Biochemist: The target is a pentapeptide repeat-containing protein from Gammaproteobacteria: MRNLFAPSLVGLRLQKSSFLFAKFRDCLFEETELRKSDFTESEFYNTEFRHCDLSRCDFSLTDGLDINHEINNISSMKIHQDAGFIILRRMGVIIS

The starting nanobody, numbered sequentially along its chain, is: EVQLVESGGGLVQAGGSLRLSCVASGIILSLNAIAWYRQPPGNERDWVATILYDIISYADSVKGRFTVSRDNAKNTLYLQMNSLEPEDTATYYCWDNDNKIWGQGTLVTVSS

Co-folded model of the target and the binder:
Amino acid sequence: MRNLFAPSLVGLRLQKSSFLFAKFRDCLFEETELRKSDFTESEFYNTEFRHCDLSRCDFSLTDGLDINHEINNISSMKIHQDAGFIILRRMGVIIS
Amino acid sequence: EVQLVESGGGLVQAGGSLRLSCVASGIILSLNAIAWYRQPPGNERDWVATILYDIISYADSVKGRFTVSRDNAKNTLYLQMNSLEPEDTATYYCWDNDNKIWGQGTLVTVSS
């Protein structure tokens, strides 16, 4: 298992990659092709995705995931409900 | 000065194999995001594979046939190319994404 401590991962092509059980601290994925990648059981700390293709990624059982749906391609992405609630709040939905 | 030097290209018949090398100086390859690209004659440069730490990603067209590996003691990245097809004919480049540096390229020609 690898701790990814990278300030910026700009323009990388990482389709169909396995990030199982990874820890991302202070990472920025910008314009990164991640389509169909597996992030299952990964942890995210102060980590951002900007203008990424996250389509068909598996974010099951992740912790700390916060994705801005307005600037990333999230089509068919698998997420845990906590990440789903964060997306709903970004859309202006009040959850009670 | 950061330099990437590719080698191992040549002429090979379809179905054959080649191993390309990318020797780096001025950087530690295992710490950077490094990729293989290729440029077929008369075409744009196409992504082949990326290695980031121990994470490796392949383009669909080469998955199962090409393998990336790294020898950290030699600061060298390898591309093992098996089951070569004429469509794999291209100049192959090593790319350091962190420093935005290309190697000079090595030509692979696959004859039918």

Structural biologist: All structures and outcomes here are computed rather than measured, with each change judged from a prediction of the interface.

Biochemist: What happens with p.Ser57Leu in the binder's CDR2, plus p.Asn97Tyr and p.Lys100Val in CDR3?

Structural biologist: Ser57 touches target Leu14 and hydrogen-bonds to the Gln15 backbone. Asn97 bonds to the target's Val10 backbone and rests against Leu12, while Lys100 only grazes Val10. The predicted effect is strongly negative, with no reliable placement of the binder. Bulkier side chains may disrupt those backbone bonds, but the swaps cannot be separated.

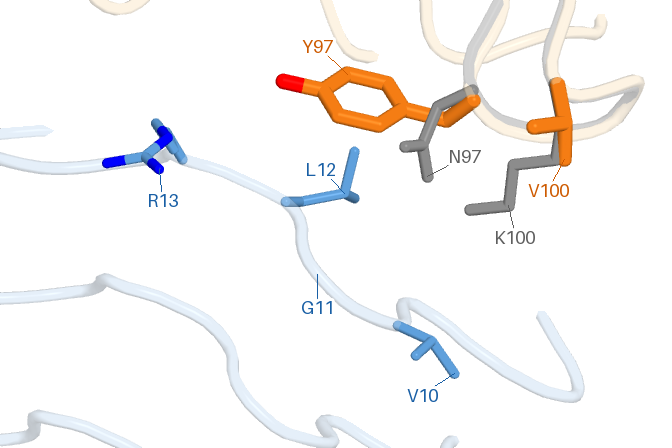
Binder swaps p.Asn97Tyr and p.Lys100Val are overlaid on the earlier pose near target Val10 to Arg13, with old side chains gray, new ones orange and target residues blue. These views use one predicted model apiece and draw its polar contacts as dashes; the discussion ignores those that don't recur across predictions.

Biochemist: How about p.Tyr53Phe with p.Ile56Tyr, both in CDR2?

Structural biologist: Tyr53 lies against target Leu4, and Ile56 just brushes Ser17. The modelled interface deteriorates, and the binder's position becomes uncertain. Either the missing hydroxyl at 53 or the added ring at 56 could be responsible.

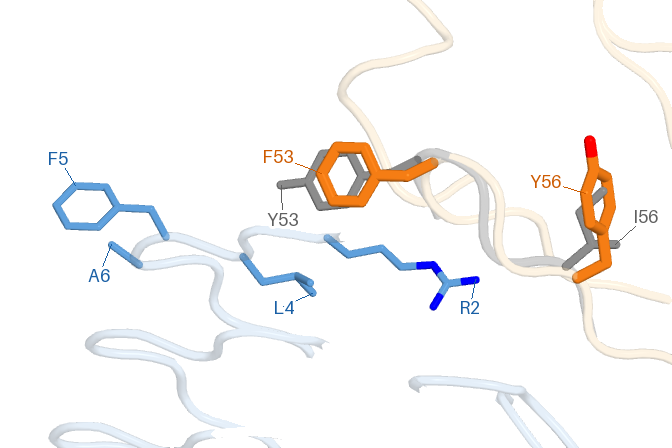
Binder swaps p.Tyr53Phe and p.Ile56Tyr are shown with target Arg2, Leu4, Phe5 and Ala6.

Biochemist: And p.Ile55Val in CDR2, with p.Asp98Thr and p.Lys100Asn in CDR3?

Structural biologist: Ile55 contacts target Phe19, Lys100 skims Val10, and Asp98 has no consistent partner. The combination is predicted to be advantageous and becomes the current lead. Val55 touches target Arg2, Ser17 and Phe19, while Thr98 and Asn100 make no lasting contact. Binder Thr50 gains target Leu12, and binder Leu52 loses Leu9. The smaller valine may seat the loop more closely, though its contribution is not isolated.

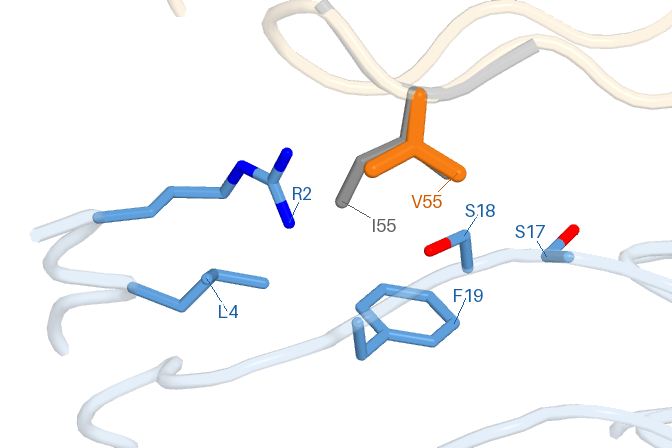
Binder swap p.Ile55Val is shown with target Arg2, Leu4, Ser17, Ser18 and Phe19.

Biochemist: What do p.Tyr53Met, p.Asp54Ala and p.Ser57Lys do to CDR2?

Structural biologist: Tyr53 meets target Leu4, Asp54 forms a salt bridge with Arg2, and Ser57 holds Leu14 and the Gln15 backbone. This design is predicted to be severely damaging, and no dependable arrangement emerges. Alanine cannot keep the salt bridge, and lysine adds positive charge near target Lys16, so several causes are plausible.

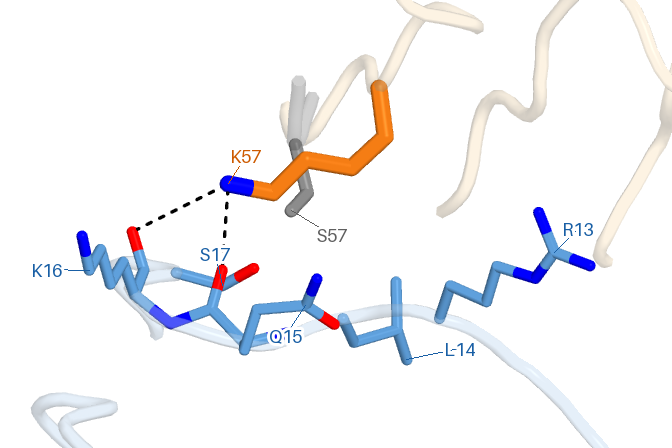
Binder swap p.Ser57Lys is shown with target Arg13 to Ser17.

Biochemist: What about p.Asn97Asp alone?

Structural biologist: Asn97 bonds to the target's Val10 backbone and touches Leu12. The predicted effect is negative. Asp97 keeps both interactions and also leans against Val10. Binder Leu52 regains target Leu9, and binder Trp95 meets Leu12 as Thr50 loses it. These contacts do not explain the decline, although a charge beside hydrophobic residues may be costly to shield from water.

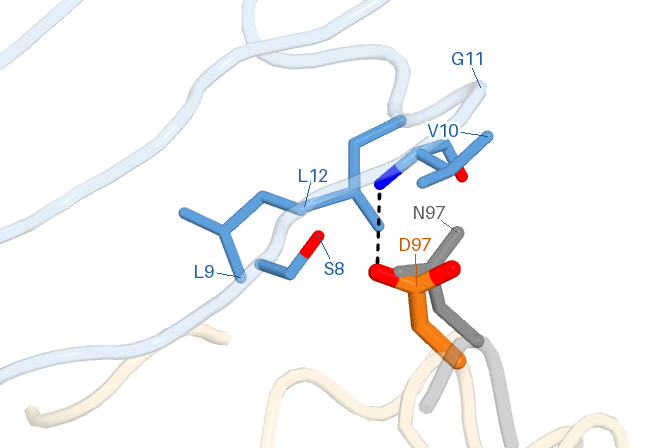
Binder swap p.Asn97Asp is shown with target Ser8 to Leu12.

Biochemist: How does p.Leu52Arg with p.Asp54Tyr fare?

Structural biologist: Leu52, in CDR2, sits against target Leu14, and Asp54 pairs with Arg2. The modelled interface deteriorates sharply, leaving no trustworthy pose. Putting a charge against a hydrophobic patch and removing a salt bridge could each contribute.

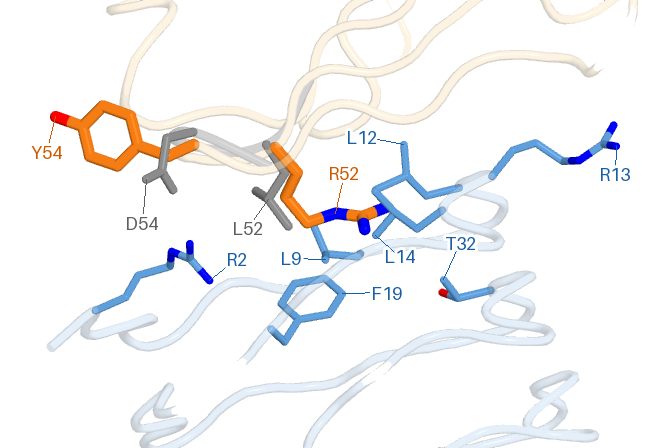
Binder swaps p.Leu52Arg and p.Asp54Tyr are overlaid on the earlier pose near target Arg2, Leu9, Leu14 and Phe19.

Biochemist: And p.Ser57Asp by itself?

Structural biologist: Ser57 nestles between target Leu14 and its hydrogen-bond partner, the Gln15 backbone. This swap alone is predicted to be highly damaging, and the binder finds no settled position. Such close quarters probably suit a small neutral hydroxyl much better than a larger, charged group.

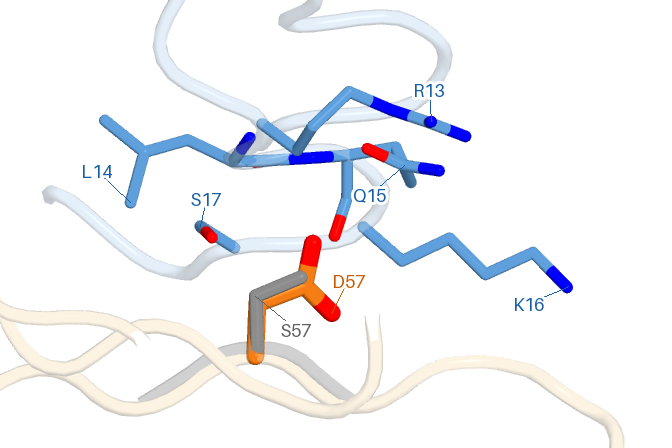
Binder swap p.Ser57Asp is overlaid on the earlier pose near target Arg13 to Ser17.

Biochemist: What comes of p.Val55His with p.Asn97Tyr?

Structural biologist: Val55 touches target Arg2, Ser17 and Phe19, while Asn97 engages Val10 and Leu12. The predicted effect is strongly negative, and the complex cannot be modelled with confidence. Both swaps put rings in place of compact side chains, so crowding is possible at either site.

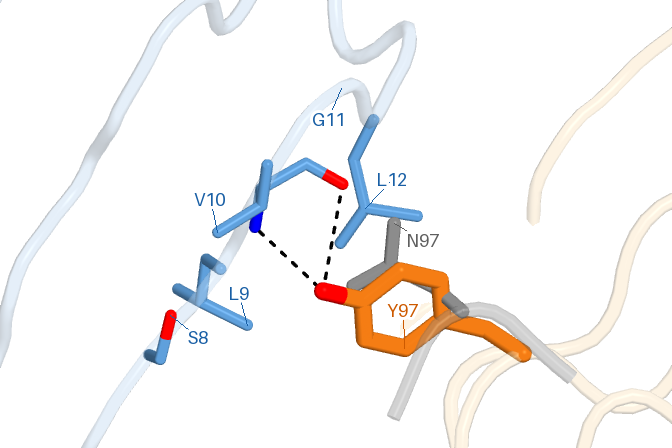
Binder swap p.Asn97Tyr is shown with target Ser8 to Leu12.

Biochemist: What about p.Leu31Asn and p.Ile34Met in CDR1?

Structural biologist: Neither original residue touches the target consistently. The modelled interface improves, and this design becomes the current lead. The new residues make no regular contact either, but binder Leu52 gains target Leu9 and Phe19, while Thr50 loses Leu12. The benefit seems indirect, perhaps through how CDR1 supports CDR2, and cannot be assigned to either swap.

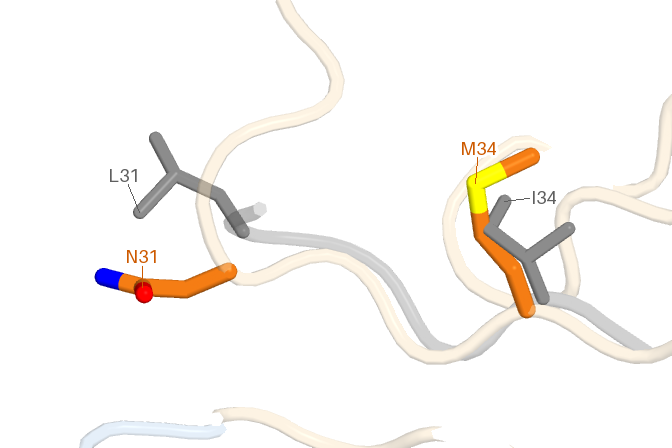
Binder swaps p.Leu31Asn and p.Ile34Met are shown, with no target residue near enough to draw.

Biochemist: How do p.Thr50Leu and p.Tyr53Asn turn out?

Structural biologist: Thr50, in CDR2, hydrogen-bonds to the target's Arg13 backbone and touches Leu14, while Tyr53 covers Leu4. Together the swaps are predicted to be very damaging, with no convincing docking. Leucine lacks threonine's hydroxyl and asparagine offers little hydrophobic surface, so both contacts may suffer.

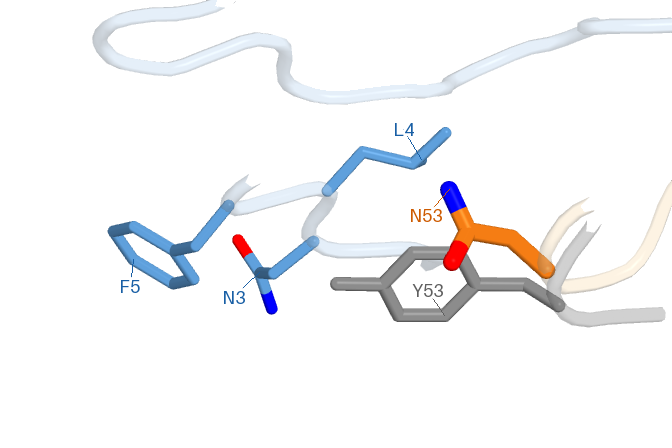
Binder swap p.Tyr53Asn is overlaid on the earlier pose near target Asn3, Leu4 and Phe5.

Biochemist: And p.Thr50Phe with p.Asn97Arg?

Structural biologist: Thr50 and Asn97 bond to the target backbone at Arg13 and Val10, beside Leu14 and Leu12 respectively. The modelled interface deteriorates greatly, and the binding arrangement is unresolved. Either large replacement could hold the binder too far from that backbone.

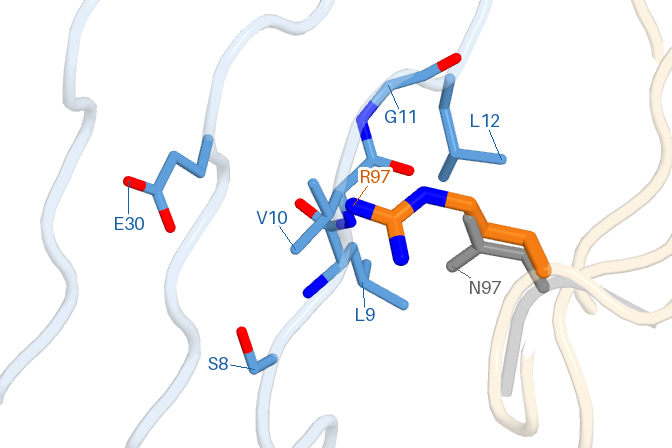
Binder swap p.Asn97Arg is overlaid on the earlier pose near target Ser8 to Leu12 and Glu30.

Biochemist: What follows from p.Asn31Leu, p.Asn32Asp and p.Val55Leu?

Structural biologist: The CDR1 asparagines have no regular target partners, while Val55 contacts target Arg2, Ser17 and Phe19. The predicted effect is strongly negative. Leu31 and Asp32 remain out of steady contact, and Leu55 loses Ser17. Binder Leu52 loses target Leu4 and Phe19, and Asp54 lies less closely against Arg2. CDR2 may be displaced, whether by the longer leucine or by the CDR1 changes.

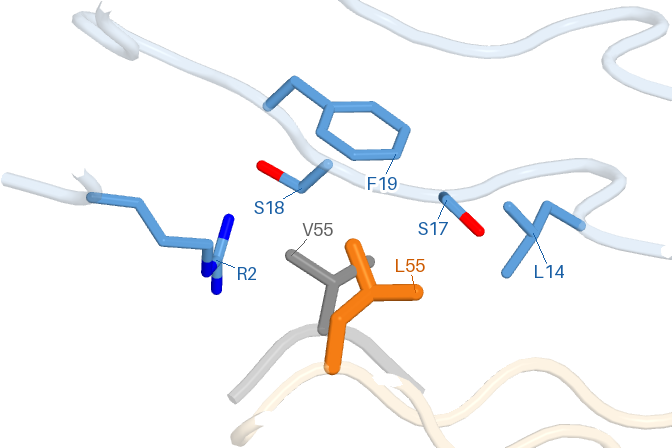
Binder swap p.Val55Leu is shown with target Arg2, Leu14, Ser17, Ser18 and Phe19.

Biochemist: What does p.Leu52Phe do alone?

Structural biologist: Leu52 sits among target Leu4, Leu9, Leu14 and Phe19. The swap is predicted to be advantageous, making this the current lead. Phe52 keeps Leu9, Leu14 and Phe19, gives up Leu4, and reaches Ala6 and the strand residue Phe29. Binder Val55 loses target Arg2. The broad nonpolar ring probably fills this hydrophobic pocket more completely.

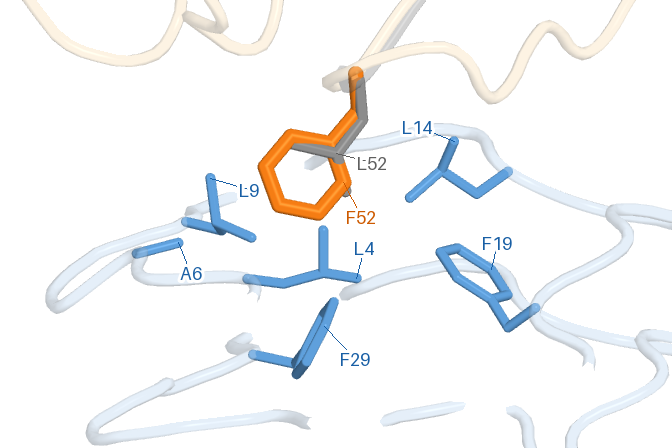
Binder swap p.Leu52Phe is shown with target Leu4, Ala6, Leu9, Leu14, Phe19 and Phe29.

Biochemist: And p.Thr50Val on its own?

Structural biologist: In the current lead, Thr50 touches target Leu12 and Leu14 and bonds to the Arg13 backbone. The modelled interface deteriorates drastically, with no credible pose. Valine has almost the same shape but a methyl in place of the hydroxyl, which suggests that hydrogen bonding is what matters here.

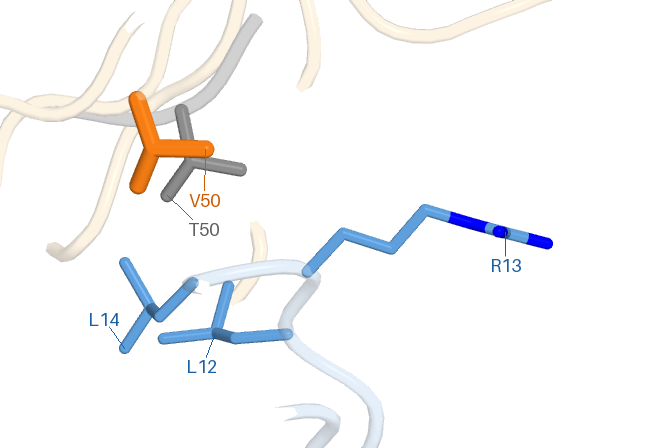
Binder swap p.Thr50Val is shown with target Leu12, Arg13 and Leu14.

Biochemist: What if p.Thr50Val comes with p.Asp54Ile and p.Ser57Arg?

Structural biologist: Thr50 and Ser57 bond to the target backbone on either side of Leu14, and Asp54 pairs with Arg2. The trio is predicted to be severely damaging, and the binder's placement stays uncertain. Valine at 50 already causes a large decline alone, so this says little about the other swaps.

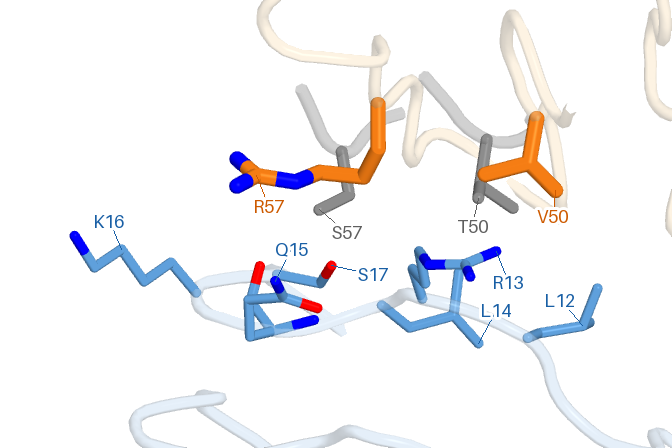
Binder swaps p.Ser57Arg and p.Thr50Val are shown with target Leu12 to Ser17.

Biochemist: How about p.Phe52Tyr?

Structural biologist: Phe52 is surrounded by target Ala6, Leu9, Leu14, Phe19 and Phe29. The predicted effect is negative. Tyr52 keeps most of these neighbours but trades Phe29 for Leu4. Its hydroxyl is probably unwelcome in the nonpolar pocket and may shift the ring.

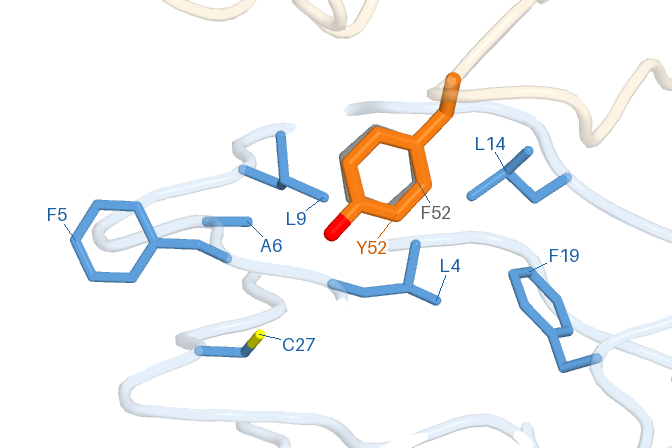
Binder swap p.Phe52Tyr is shown with target Leu4, Phe5, Ala6, Leu9, Leu14, Phe19 and Cys27.

Biochemist: And p.Val55Tyr?

Structural biologist: Val55 rests against target Ser17 and Phe19. With tyrosine, the modelled interface deteriorates. Tyr55 keeps Phe19 and reaches Leu4 and Ser18 but leaves Ser17, while binder Phe52 loses target Phe19 and Phe29. The larger ring appears to make its own contacts at the expense of Phe52's fit.

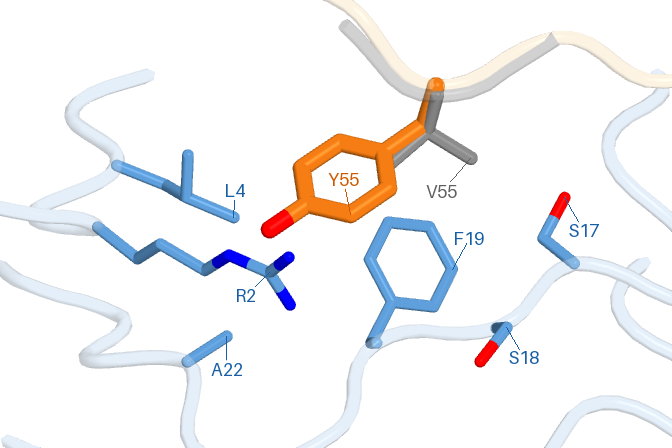
Binder swap p.Val55Tyr is shown with target Arg2, Leu4, Ser17, Ser18, Phe19 and Ala22.

Biochemist: What happens with p.Tyr53Trp, p.Asp54Asn and p.Ser57Thr?

Structural biologist: Tyr53 touches target Leu4 and bonds to the Phe5 backbone, Asp54 salt-bridges Arg2, and Ser57 engages Leu14 and the Gln15 backbone. The predicted effect is strongly negative. Trp53 contacts Asn3 and Leu4 without the Phe5 bond, and Asn54 offers Arg2 only a hydrogen bond. Thr57 keeps Leu14 but bonds to Ser17 instead of Gln15, and binder Val55 loses Ser17. Even conservative swaps seem to disturb this polar network, though their shares are unknown.

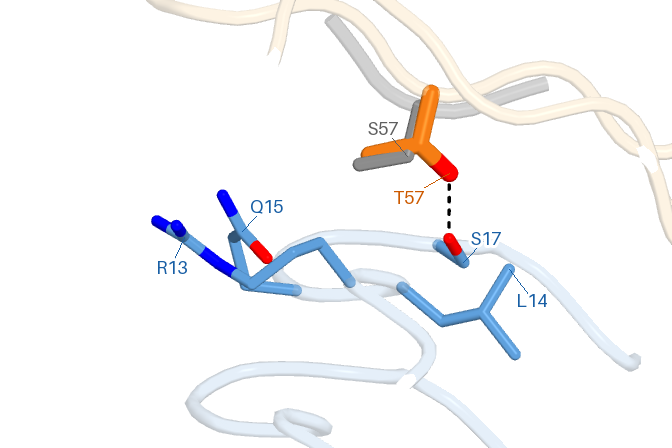
Binder swap p.Ser57Thr is shown with target Arg13, Leu14, Gln15 and Ser17.

Biochemist: And p.Val55Met?

Structural biologist: Val55 again starts against target Ser17 and Phe19. Methionine is predicted to be damaging. It keeps both contacts and adds Leu4, so the contacts alone do not account for the result. A short, branched side chain may hold this loop better than a long, flexible one.

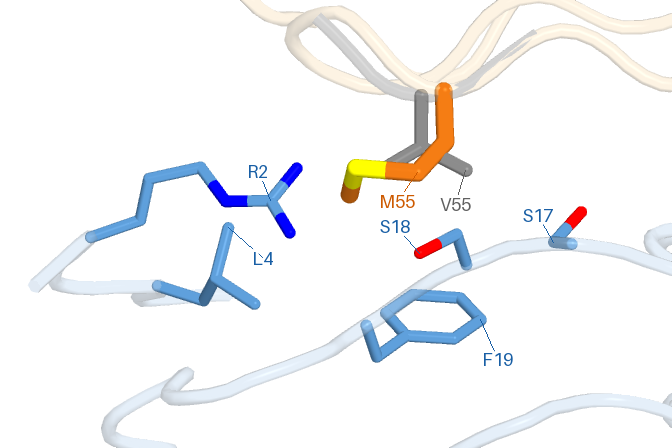
Binder swap p.Val55Met is shown with target Arg2, Leu4, Ser17, Ser18 and Phe19.

Biochemist: Which design is best overall?

Structural biologist: It is the one carrying p.Leu31Asn, p.Ile34Met, p.Leu52Phe, p.Ile55Val, p.Asp98Thr and p.Lys100Asn. Its modelled interface improves greatly over the start and is predicted with confidence. Its sequence is: EVQLVESGGGLVQAGGSLRLSCVASGIILSNNAMAWYRQPPGNERDWVATIFYDVISYADSVKGRFTVSRDNAKNTLYLQMNSLEPEDTATYYCWDNTNNIWGQGTLVTVSS

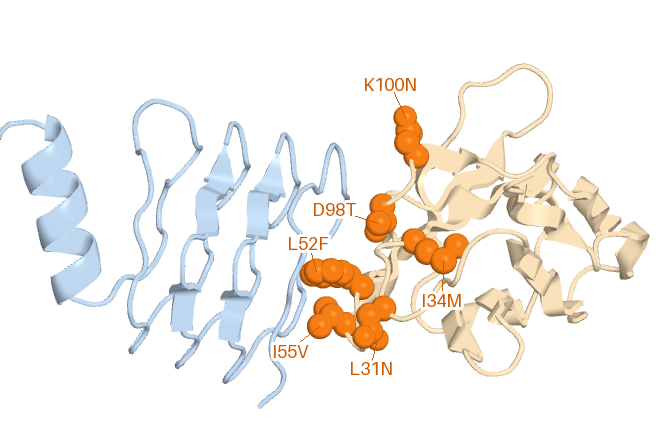
The whole final complex is shown with the target pale blue, the binder pale orange and side chains that differ from the start as orange spheres.

Biochemist: So what does this target want from a binder?

Structural biologist: The predictions favor a CDR2 fitted closely to the target's N-terminal loop region. Phenylalanine at binder position 52 fills the pocket around target Leu9, Leu14, Phe19 and Phe29, with a compact valine at 55 beside it. Small, neutral polar residues, Thr50, Ser57 and CDR3's Asn97, bond to the target backbone at Arg13, Gln15 and Val10.

Binder Tyr53 meets target Leu4 and the Phe5 backbone, and Asp54 pairs with Arg2. Both look worth keeping, though neither is changed alone. Untested support comes from binder Ala33 against target Leu12, framework Trp47 against Arg13 and Gln15, and framework Asp60's salt bridge with Lys16.

The predictions argue against removing the hydroxyl at 50, adding one to the ring at 52, enlarging 55, or placing a negative charge at 57 or 97. They favor a close hydrophobic fit with the backbone hydrogen bonds intact over extra contacts for their own sake.